# Side-chain changes in a nanobody against Kytococcus PqqD

The target was coenzyme PQQ synthesis protein D (PqqD) from Kytococcus, possibly a single domain of it. The site spanned a largely hydrophobic helical surface, an acidic turn and a strand edge.

Target sequence: MPTIARAENVAYVDREDEVVVALLPSGPLRILQGPAVVVWDLVGEGALERDELIAQVLASYGEYPPEAPAQLSEAIDLLLAEGFLTA

Starting nanobody (VHH): QVQLVESGGGMVQPGGSLRLSCAASGFISFFYPSSWVRRAPGKGPEWVSYISFRRGNTDYADSVKGRFTISRDNAKNTLYLQMNSLKPEDTALYYCARPGGWISEEPEYIWGQGTQVTVSS

Backbone model:
């Protein structure tokens, strides 16, 4: 199963609850918020398979609504589609 | 459908307490920072309080520090504002707000309808 990592061609700036990212050399700025930030943070510690990434995020929160795994999966898909993550 | 619904407002005497709630539906609110903002009669919006989701830090406007406490209940998808030692100047319509998007060129925010707090004798 493929591991998910931050793309190498991304510049970023951390803020308290958001991350400003851009694809190098000429991509536009984007602001990551919500589940996208959570995913970005965790993959920055090392590449992970999708299911393991989701499991690790959820383990840090204890209780969570049943929608949480699907929303994290959607955030991963969005970041992959935008080119900020690679698999 | 994404919604924020504030409740818990009412009329209270000076020195009293109220707890406001902001119920979230259609999304997972603990993946987002959240804020309380108020609008007093004849005035523009005033930021009241903020809770970070990344580190759980809280922050408050100077006018409410020590009297108001922001918190959240992740299982209920709900944000709270505990308001103690209320003063007439706390009279306002209170709103909760959070970011509305995950990846954007500019931050988008969503707001509830507000809940009225009136502090008077």
């Amino acid at each position: 199963m493929p591991t998910i990592a931050r793309a190498e061609n991304v510049a970023y700036v951390d803020r308290e609850d958001e991350v400003v990212v851009a694809l190098l050399p000429s991509g536009p700025l984007r602001i990551l918020q919500g589940p996208a930030v959570v995913v970005w943070d965790l993959v920055g510690e090392g590449a992970l398979e999708r299911d393991e990434l989701i499991a690790q995020v959820l383990a840090s929160y204890g209780e969570y609504p049943p929608e949480a795994p699907a929303q994290l999966s959607e955030a991963i898909d969005l970041l992959l589609a935008e080119g900020f993550l690679t698999a | 459908q994404v919604q924020l619904v504030e409740s818990g407002g009412g009329m209270v005497q000076p020195g009293g307490s109220l707890r406001l709630s902001c119920a979230a539906s259609g999304f997972i609110s603990f993946f987002y920072p959240s804020s309380w903002v108020r609008r007093a009669p004849g005035k523009g919006p005033e930021w009241v309080s903020y809770i970070s989701f990344r580190r759980g830090n809280t922050d408050y406007a100077d006018s409410v520090k020590g009297r108001f406490t922001i918190s959240r209940d992740n299982a209920k998808n709900t944000l709270y504002l505990q308001m103690n030692s209320l003063k007439p100047e706390d009279t306002a319509l209170y709103y909760c707000a959070r970011p509305g998007g995950w990846i954007s060129e500019e931050p988008e925010y969503i707001w509830g309808q507000g809940t009225q707090v009136t502090v008077s004798s």

Residues are numbered sequentially along each chain, not by an antibody scheme. None of these nanobodies was made or assayed; all structures and outcomes are computed. Each trial changed the running best, initially the starting nanobody, and was compared with it.

## Trial 1: F27->L/F53->Y

F27->L/F53->Y was predicted to be harmless, and the running best stayed. In CDR1, L27 packed against target Q71, which phenylalanine had only grazed. In CDR2, Y53 kept the backbone hydrogen bond to target D17 but stopped packing on D17, V37 and V38. Binder R54 gained contacts with target D17 and E18, perhaps compensating.

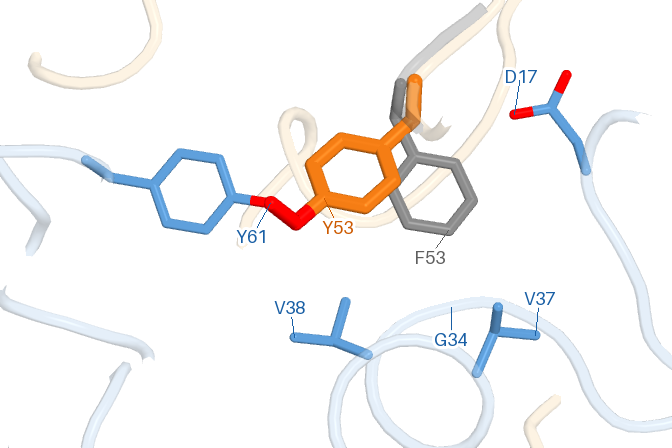
F53->Y, with the old side chain gray, the new one orange, and target D17, V37 and V38 blue. Each close-up shows one of several predicted models, with close polar atoms joined by dashes; the description keeps to bonds found in a majority of the models.

## Trial 2: Y32->V/E106->D

Y32->V/E106->D left predicted affinity about the same and was not kept. Binder Y32 had rested on target G34 and P35, while E106 in CDR3 had brushed target I31. Neither replacement made a steady contact, suggesting that the original contacts contributed little.

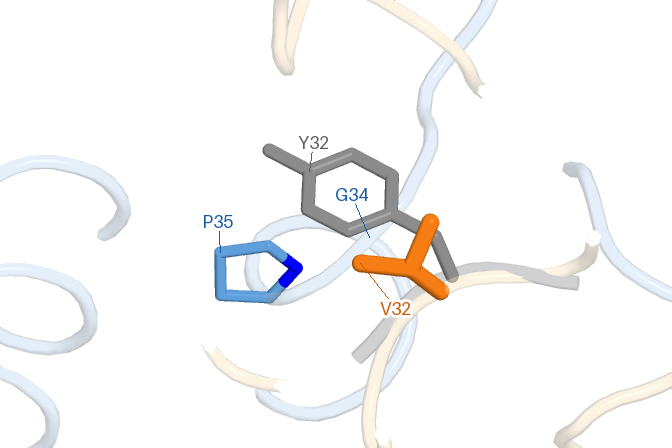
Y32->V with target G34 and P35.

## Trial 3: F30->M/F31->D

F30->M/F31->D was predicted to be harmful and was dropped. In CDR1, F30 had lain against target Y61, Y64 and P65, and F31 against a patch including target P35, V38, V57 and L72. The variant could not be placed reliably. Burying aspartate among hydrophobic groups would probably be costly, though methionine may also have contributed.

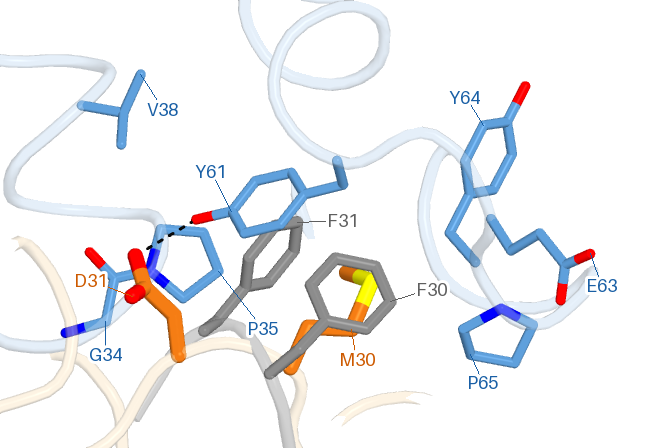
F30->M/F31->D with target P35, V38, Y61, Y64 and P65.

## Trial 4: Y50->R/W102->H

Y50->R/W102->H was about level by the score and was not adopted. In CDR2, R50 replaced a hydrogen bond to target D17 with salt bridges to E16 and D17. In CDR3, H102 kept most of tryptophan's contacts but lost target Q71. Salt bridges must repay the cost of stripping water from charges, which may explain the absence of a net gain.

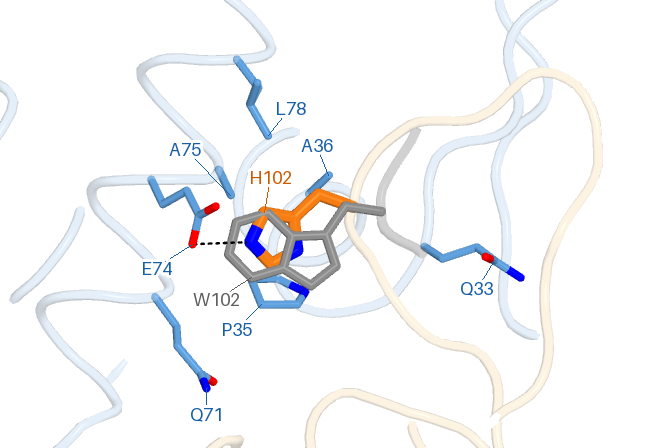
W102->H with target Q33, P35, Q71, E74, A75 and L78.

## Trial 5: S104->Y/P107->L

Predicted affinity decreased with S104->Y/P107->L, which was discarded. Both CDR3 residues had met I31 on the target strand, S104 through a backbone hydrogen bond and P107 through packing. The larger side chains may have disturbed this pairing, but no dependable model of the complex emerged to show it.

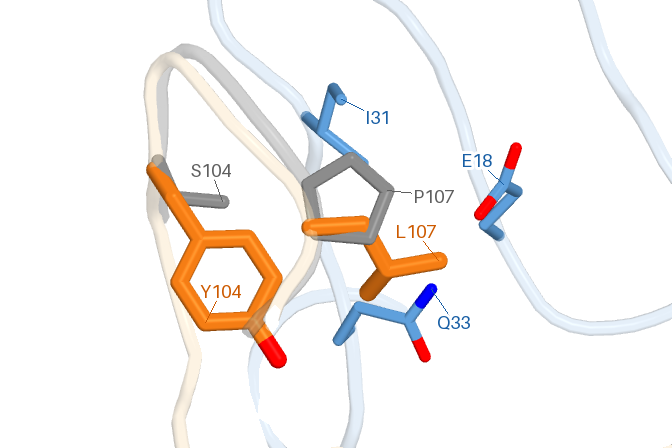
S104->Y/P107->L with target E18, I31 and Q33.

## Trial 6: F53->L/S104->T

Predicted affinity increased greatly with F53->L/S104->T, which became the running best. L53 kept phenylalanine's contacts with target D17, V37 and V38 and added G34. T104 preserved the backbone bond to target I31. Elsewhere, binder F31 traded target G34 for A68, binder I103 reached target F84, and binder S52 lost its bond to target D17.

Leucine may fit the start of the target helix better than a flat ring, and beta-branched threonine generally favors strand geometry. Neither change was tried alone, so the credit belongs to the pair.

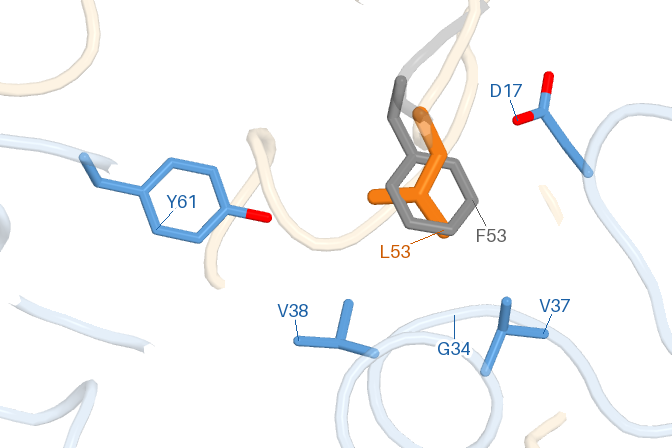
F53->L with target D17, G34, V37 and V38.

## Trial 7: Y32->N/R54->M

Y32->N/R54->M was far inferior by the score and was rejected. In CDR2, R54 had formed salt bridges with target D14 and D41 and hydrogen bonds with R15, E16 and D17. Methionine, lacking charge and side-chain donors, merely packed on target V38. N32 only skimmed the target, and framework D73 ended up near the like-charged target E63. Losing the arginine network was a plausible cause, though it was not isolated.

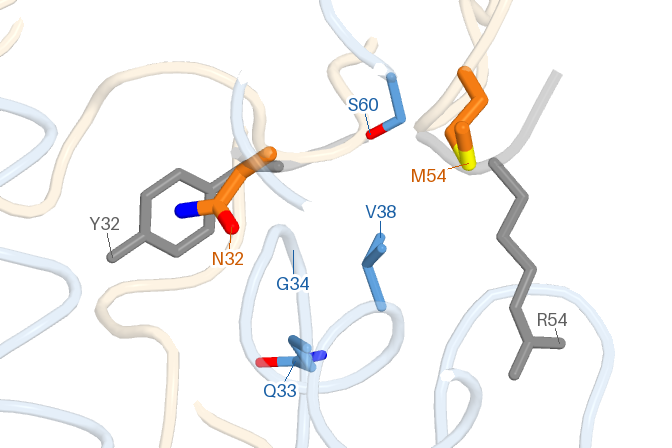
Y32->N/R54->M with target Q33, G34, V38 and S60, the old binder overlaid on the new pose.

## Trial 8: W102->V

W102->V was predicted to be helpful and was carried forward. Valine retained the backbone bond to target Q33 and the packing on P35 and L78, while exchanging E74 for A36. As the only change, it accounted for the gain. A compact side chain may settle near target A36 more easily than a bulky indole.

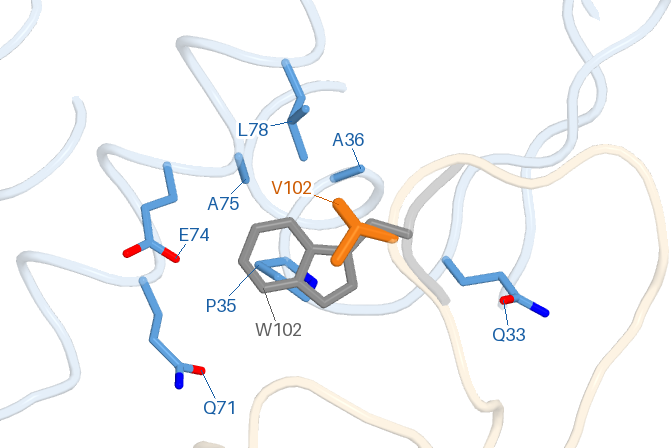
W102->V with target Q33, P35, A36, E74 and L78.

## Trial 9: L53->P/G100->L

L53->P/G100->L was expected to hurt and was set aside. P53 lost all of leucine's packing and its backbone bond to target D17, and neighboring binder R54 lost its own bond to that residue. Proline has no backbone NH and restricts loop shape, which could explain both losses. In CDR3, L100 found no steady partner where glycine had grazed target Q33.

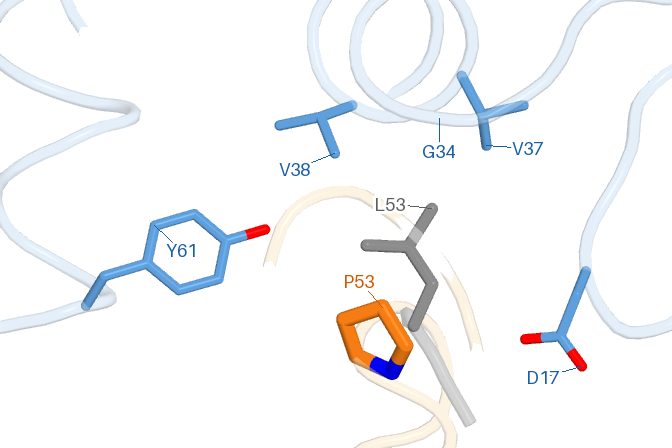
L53->P with target D17, G34, V37, V38 and Y61.

## Trial 10: Y32->W/P107->I

Y32->W/P107->I was superior by the score and became the running best. W32 covered target Q33 as well as G34 and P35, while I107 packed on target I31 as proline had. Binder T104 gained a hydrogen bond to target Q33, although CDR3 lost packing on target A75 and E82. The broader ring, a freer CDR3 backbone, or both may have been responsible.

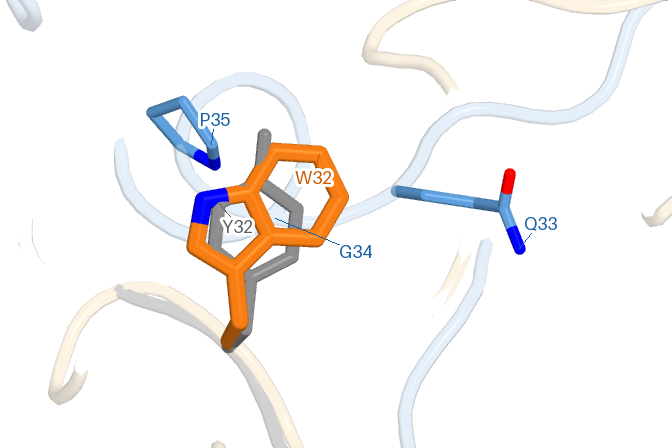
Y32->W with target Q33, G34 and P35.

## Trial 11: G101->S/V102->Q

Predicted affinity hardly moved with G101->S/V102->Q, so the running best stood. S101, like glycine, only brushed target Q33. Q102 kept the backbone pairing with target Q33 and hydrogen-bonded to the backbone of A36, where valine had packed. Reaching target A36 by either means may suit this position.

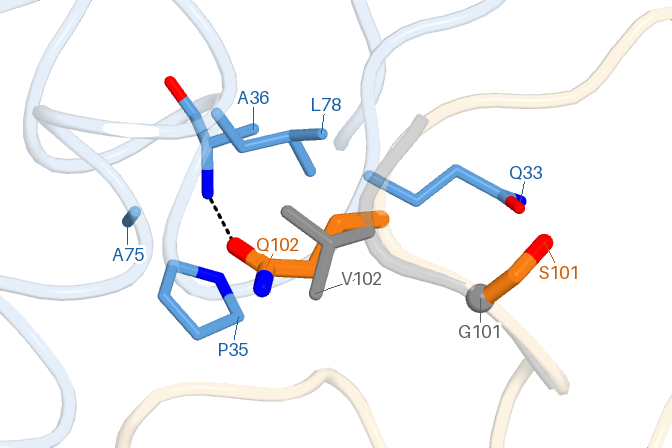
G101->S/V102->Q with target Q33, P35, A36, A75 and L78.

## Trial 12: I28->T

Predicted affinity was much lower with I28->T, so isoleucine stayed. In CDR1, threonine kept the contacts with target E67 and Q71, including the backbone bond, but lost P65 and A68. Both side chains are beta-branched, so the penalty probably reflected threonine's shorter reach and greater polarity. New packing elsewhere did not offset it.

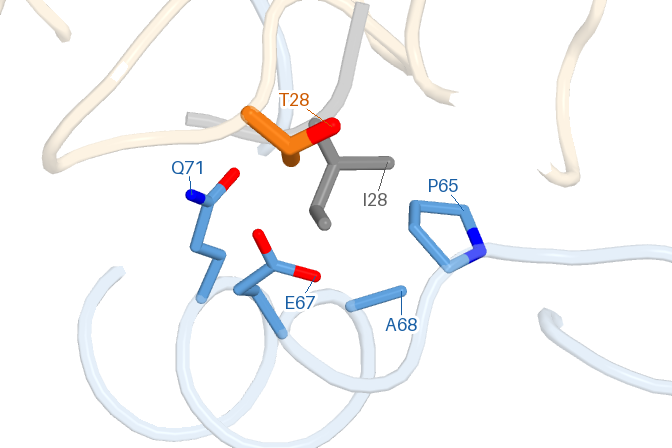
I28->T with target P65, E67, A68 and Q71.

## Trial 13: F30->D/T104->I

F30->D/T104->I was predicted to be very harmful and was dropped. Aspartate replaced the ring that had lain on target Y61, Y64 and P65, and isoleucine removed the hydroxyl from a residue that had hydrogen-bonded to target Q33. Either could have mattered, and the modelled binding mode was too uncertain to reveal new contacts.

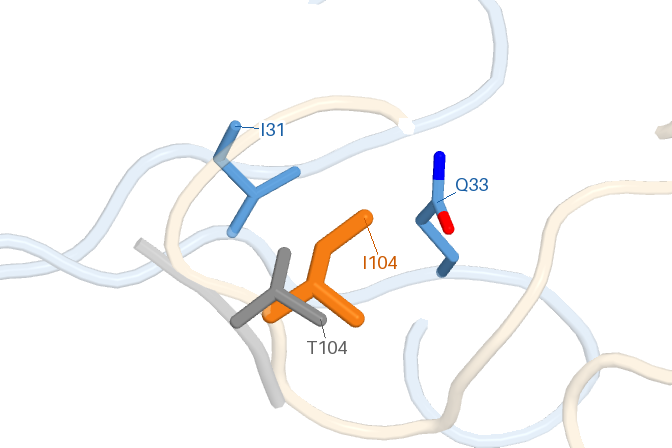
T104->I with target I31 and Q33.

## Trial 14: T104->S/E105->R

T104->S/E105->R was predicted to be harmless but was not kept. S104 held the backbone bond to target I31 and lost the bond to Q33. R105 still packed on target R30, although a salt bridge became a meeting of like charges. Apparently neither lost polar interaction was essential.

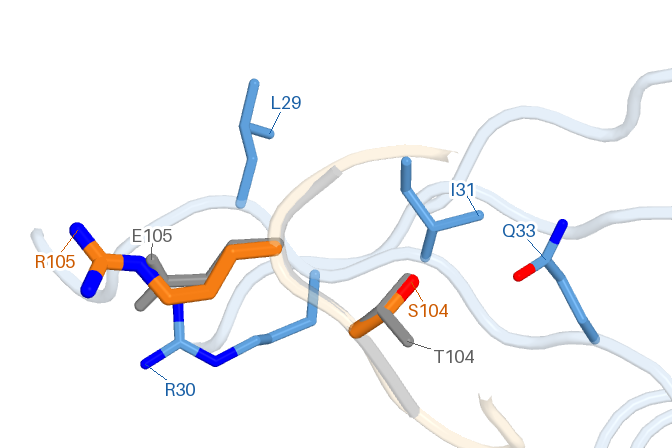
T104->S/E105->R with target R30, I31 and Q33.

## Trial 15: F31->T/Y50->A

F31->T/Y50->A was inferior by the score and was discarded. F31 had reached target P35, V57, Y61, A68 and L72, whereas threonine met only P35 and V38. A50 lost the hydrogen bond to target D17, and binder R54 lost bonds to target E16 and D17. An underfilled hydrophobic patch and a looser acidic turn were both plausible causes.

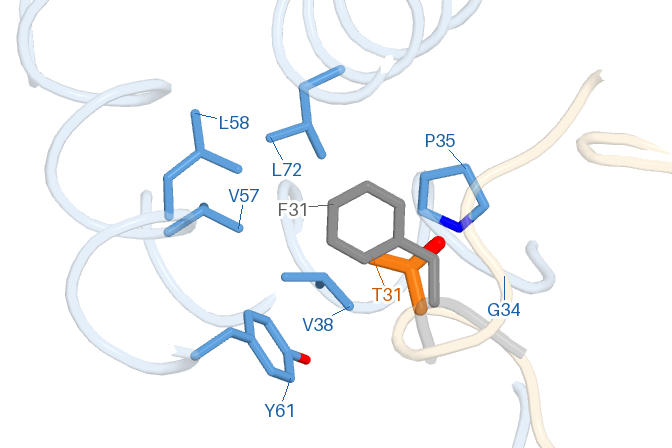
F31->T with target P35, V38, V57, Y61 and L72.

## Trial 16: R54->H/T104->E

R54->H/T104->E was expected to hurt and was not adopted. Histidine, shorter than arginine and mostly neutral, lost the salt bridges and hydrogen bonds and scarcely reached target D17. E104 kept the backbone bond to target I31 but lost Q33. That loss had been tolerated in trials 11 and 14, which points toward position 54 without excluding an effect of glutamate's charge.

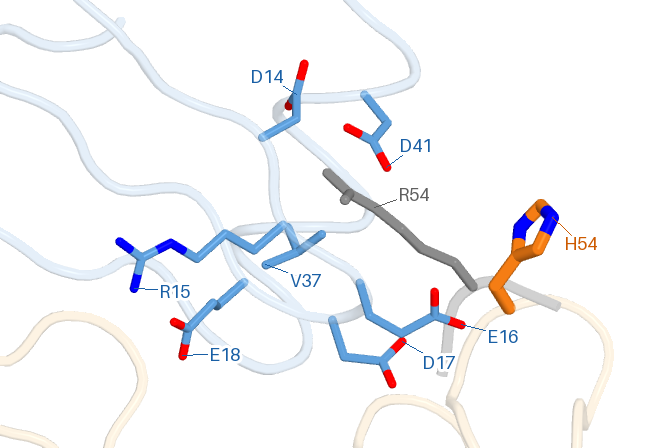
R54->H with target D14, R15, E16, D17 and D41.

## The final design

The overall best came from trial 10 and carried Y32->W/F53->L/W102->V/S104->T/P107->I. Its predicted affinity was far higher than the starting nanobody's, and its interface was modelled with confidence.

Final sequence: QVQLVESGGGMVQPGGSLRLSCAASGFISFFWPSSWVRRAPGKGPEWVSYISLRRGNTDYADSVKGRFTISRDNAKNTLYLQMNSLKPEDTALYYCARPGGVITEEIEYIWGQGTQVTVSS

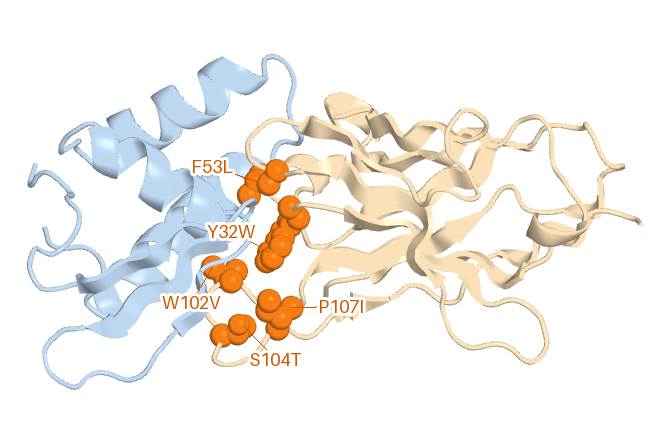
The final complex, with the target pale blue, the binder pale orange and the changed side chains as orange spheres.

## What PqqD wants from a binder

On the helical surface, the predictions favor a hydrophobic CDR1: isoleucine at 28 against target P65 and A68, phenylalanines at 30 and 31 around target Y61, and tryptophan at 32 over target Q33 to P35. Of these, only position 28 was tested alone.

At the acidic turn, they favor arginine at binder position 54, bridging target D14 and D41, beside a leucine at 53 that packs on target V37 and V38 and bonds through its backbone to D17.

Along the strand, they favor CDR3 backbone pairing with target I31 and Q33. Valine at binder position 102 was preferred to tryptophan, with glutamine apparently tolerated. Threonine or serine suited 104, and the best design had isoleucines at 103 and 107 for hydrophobic packing.

The predictions argue against threonine at binder position 28 and, on evidence from paired changes, against aspartate at 30, small polar or acidic residues at 31, proline at 53, replacing R54, and larger side chains at 104. Salt bridges at 50 and 105 showed no clear predicted benefit, so opposite charges alone were a poor guide.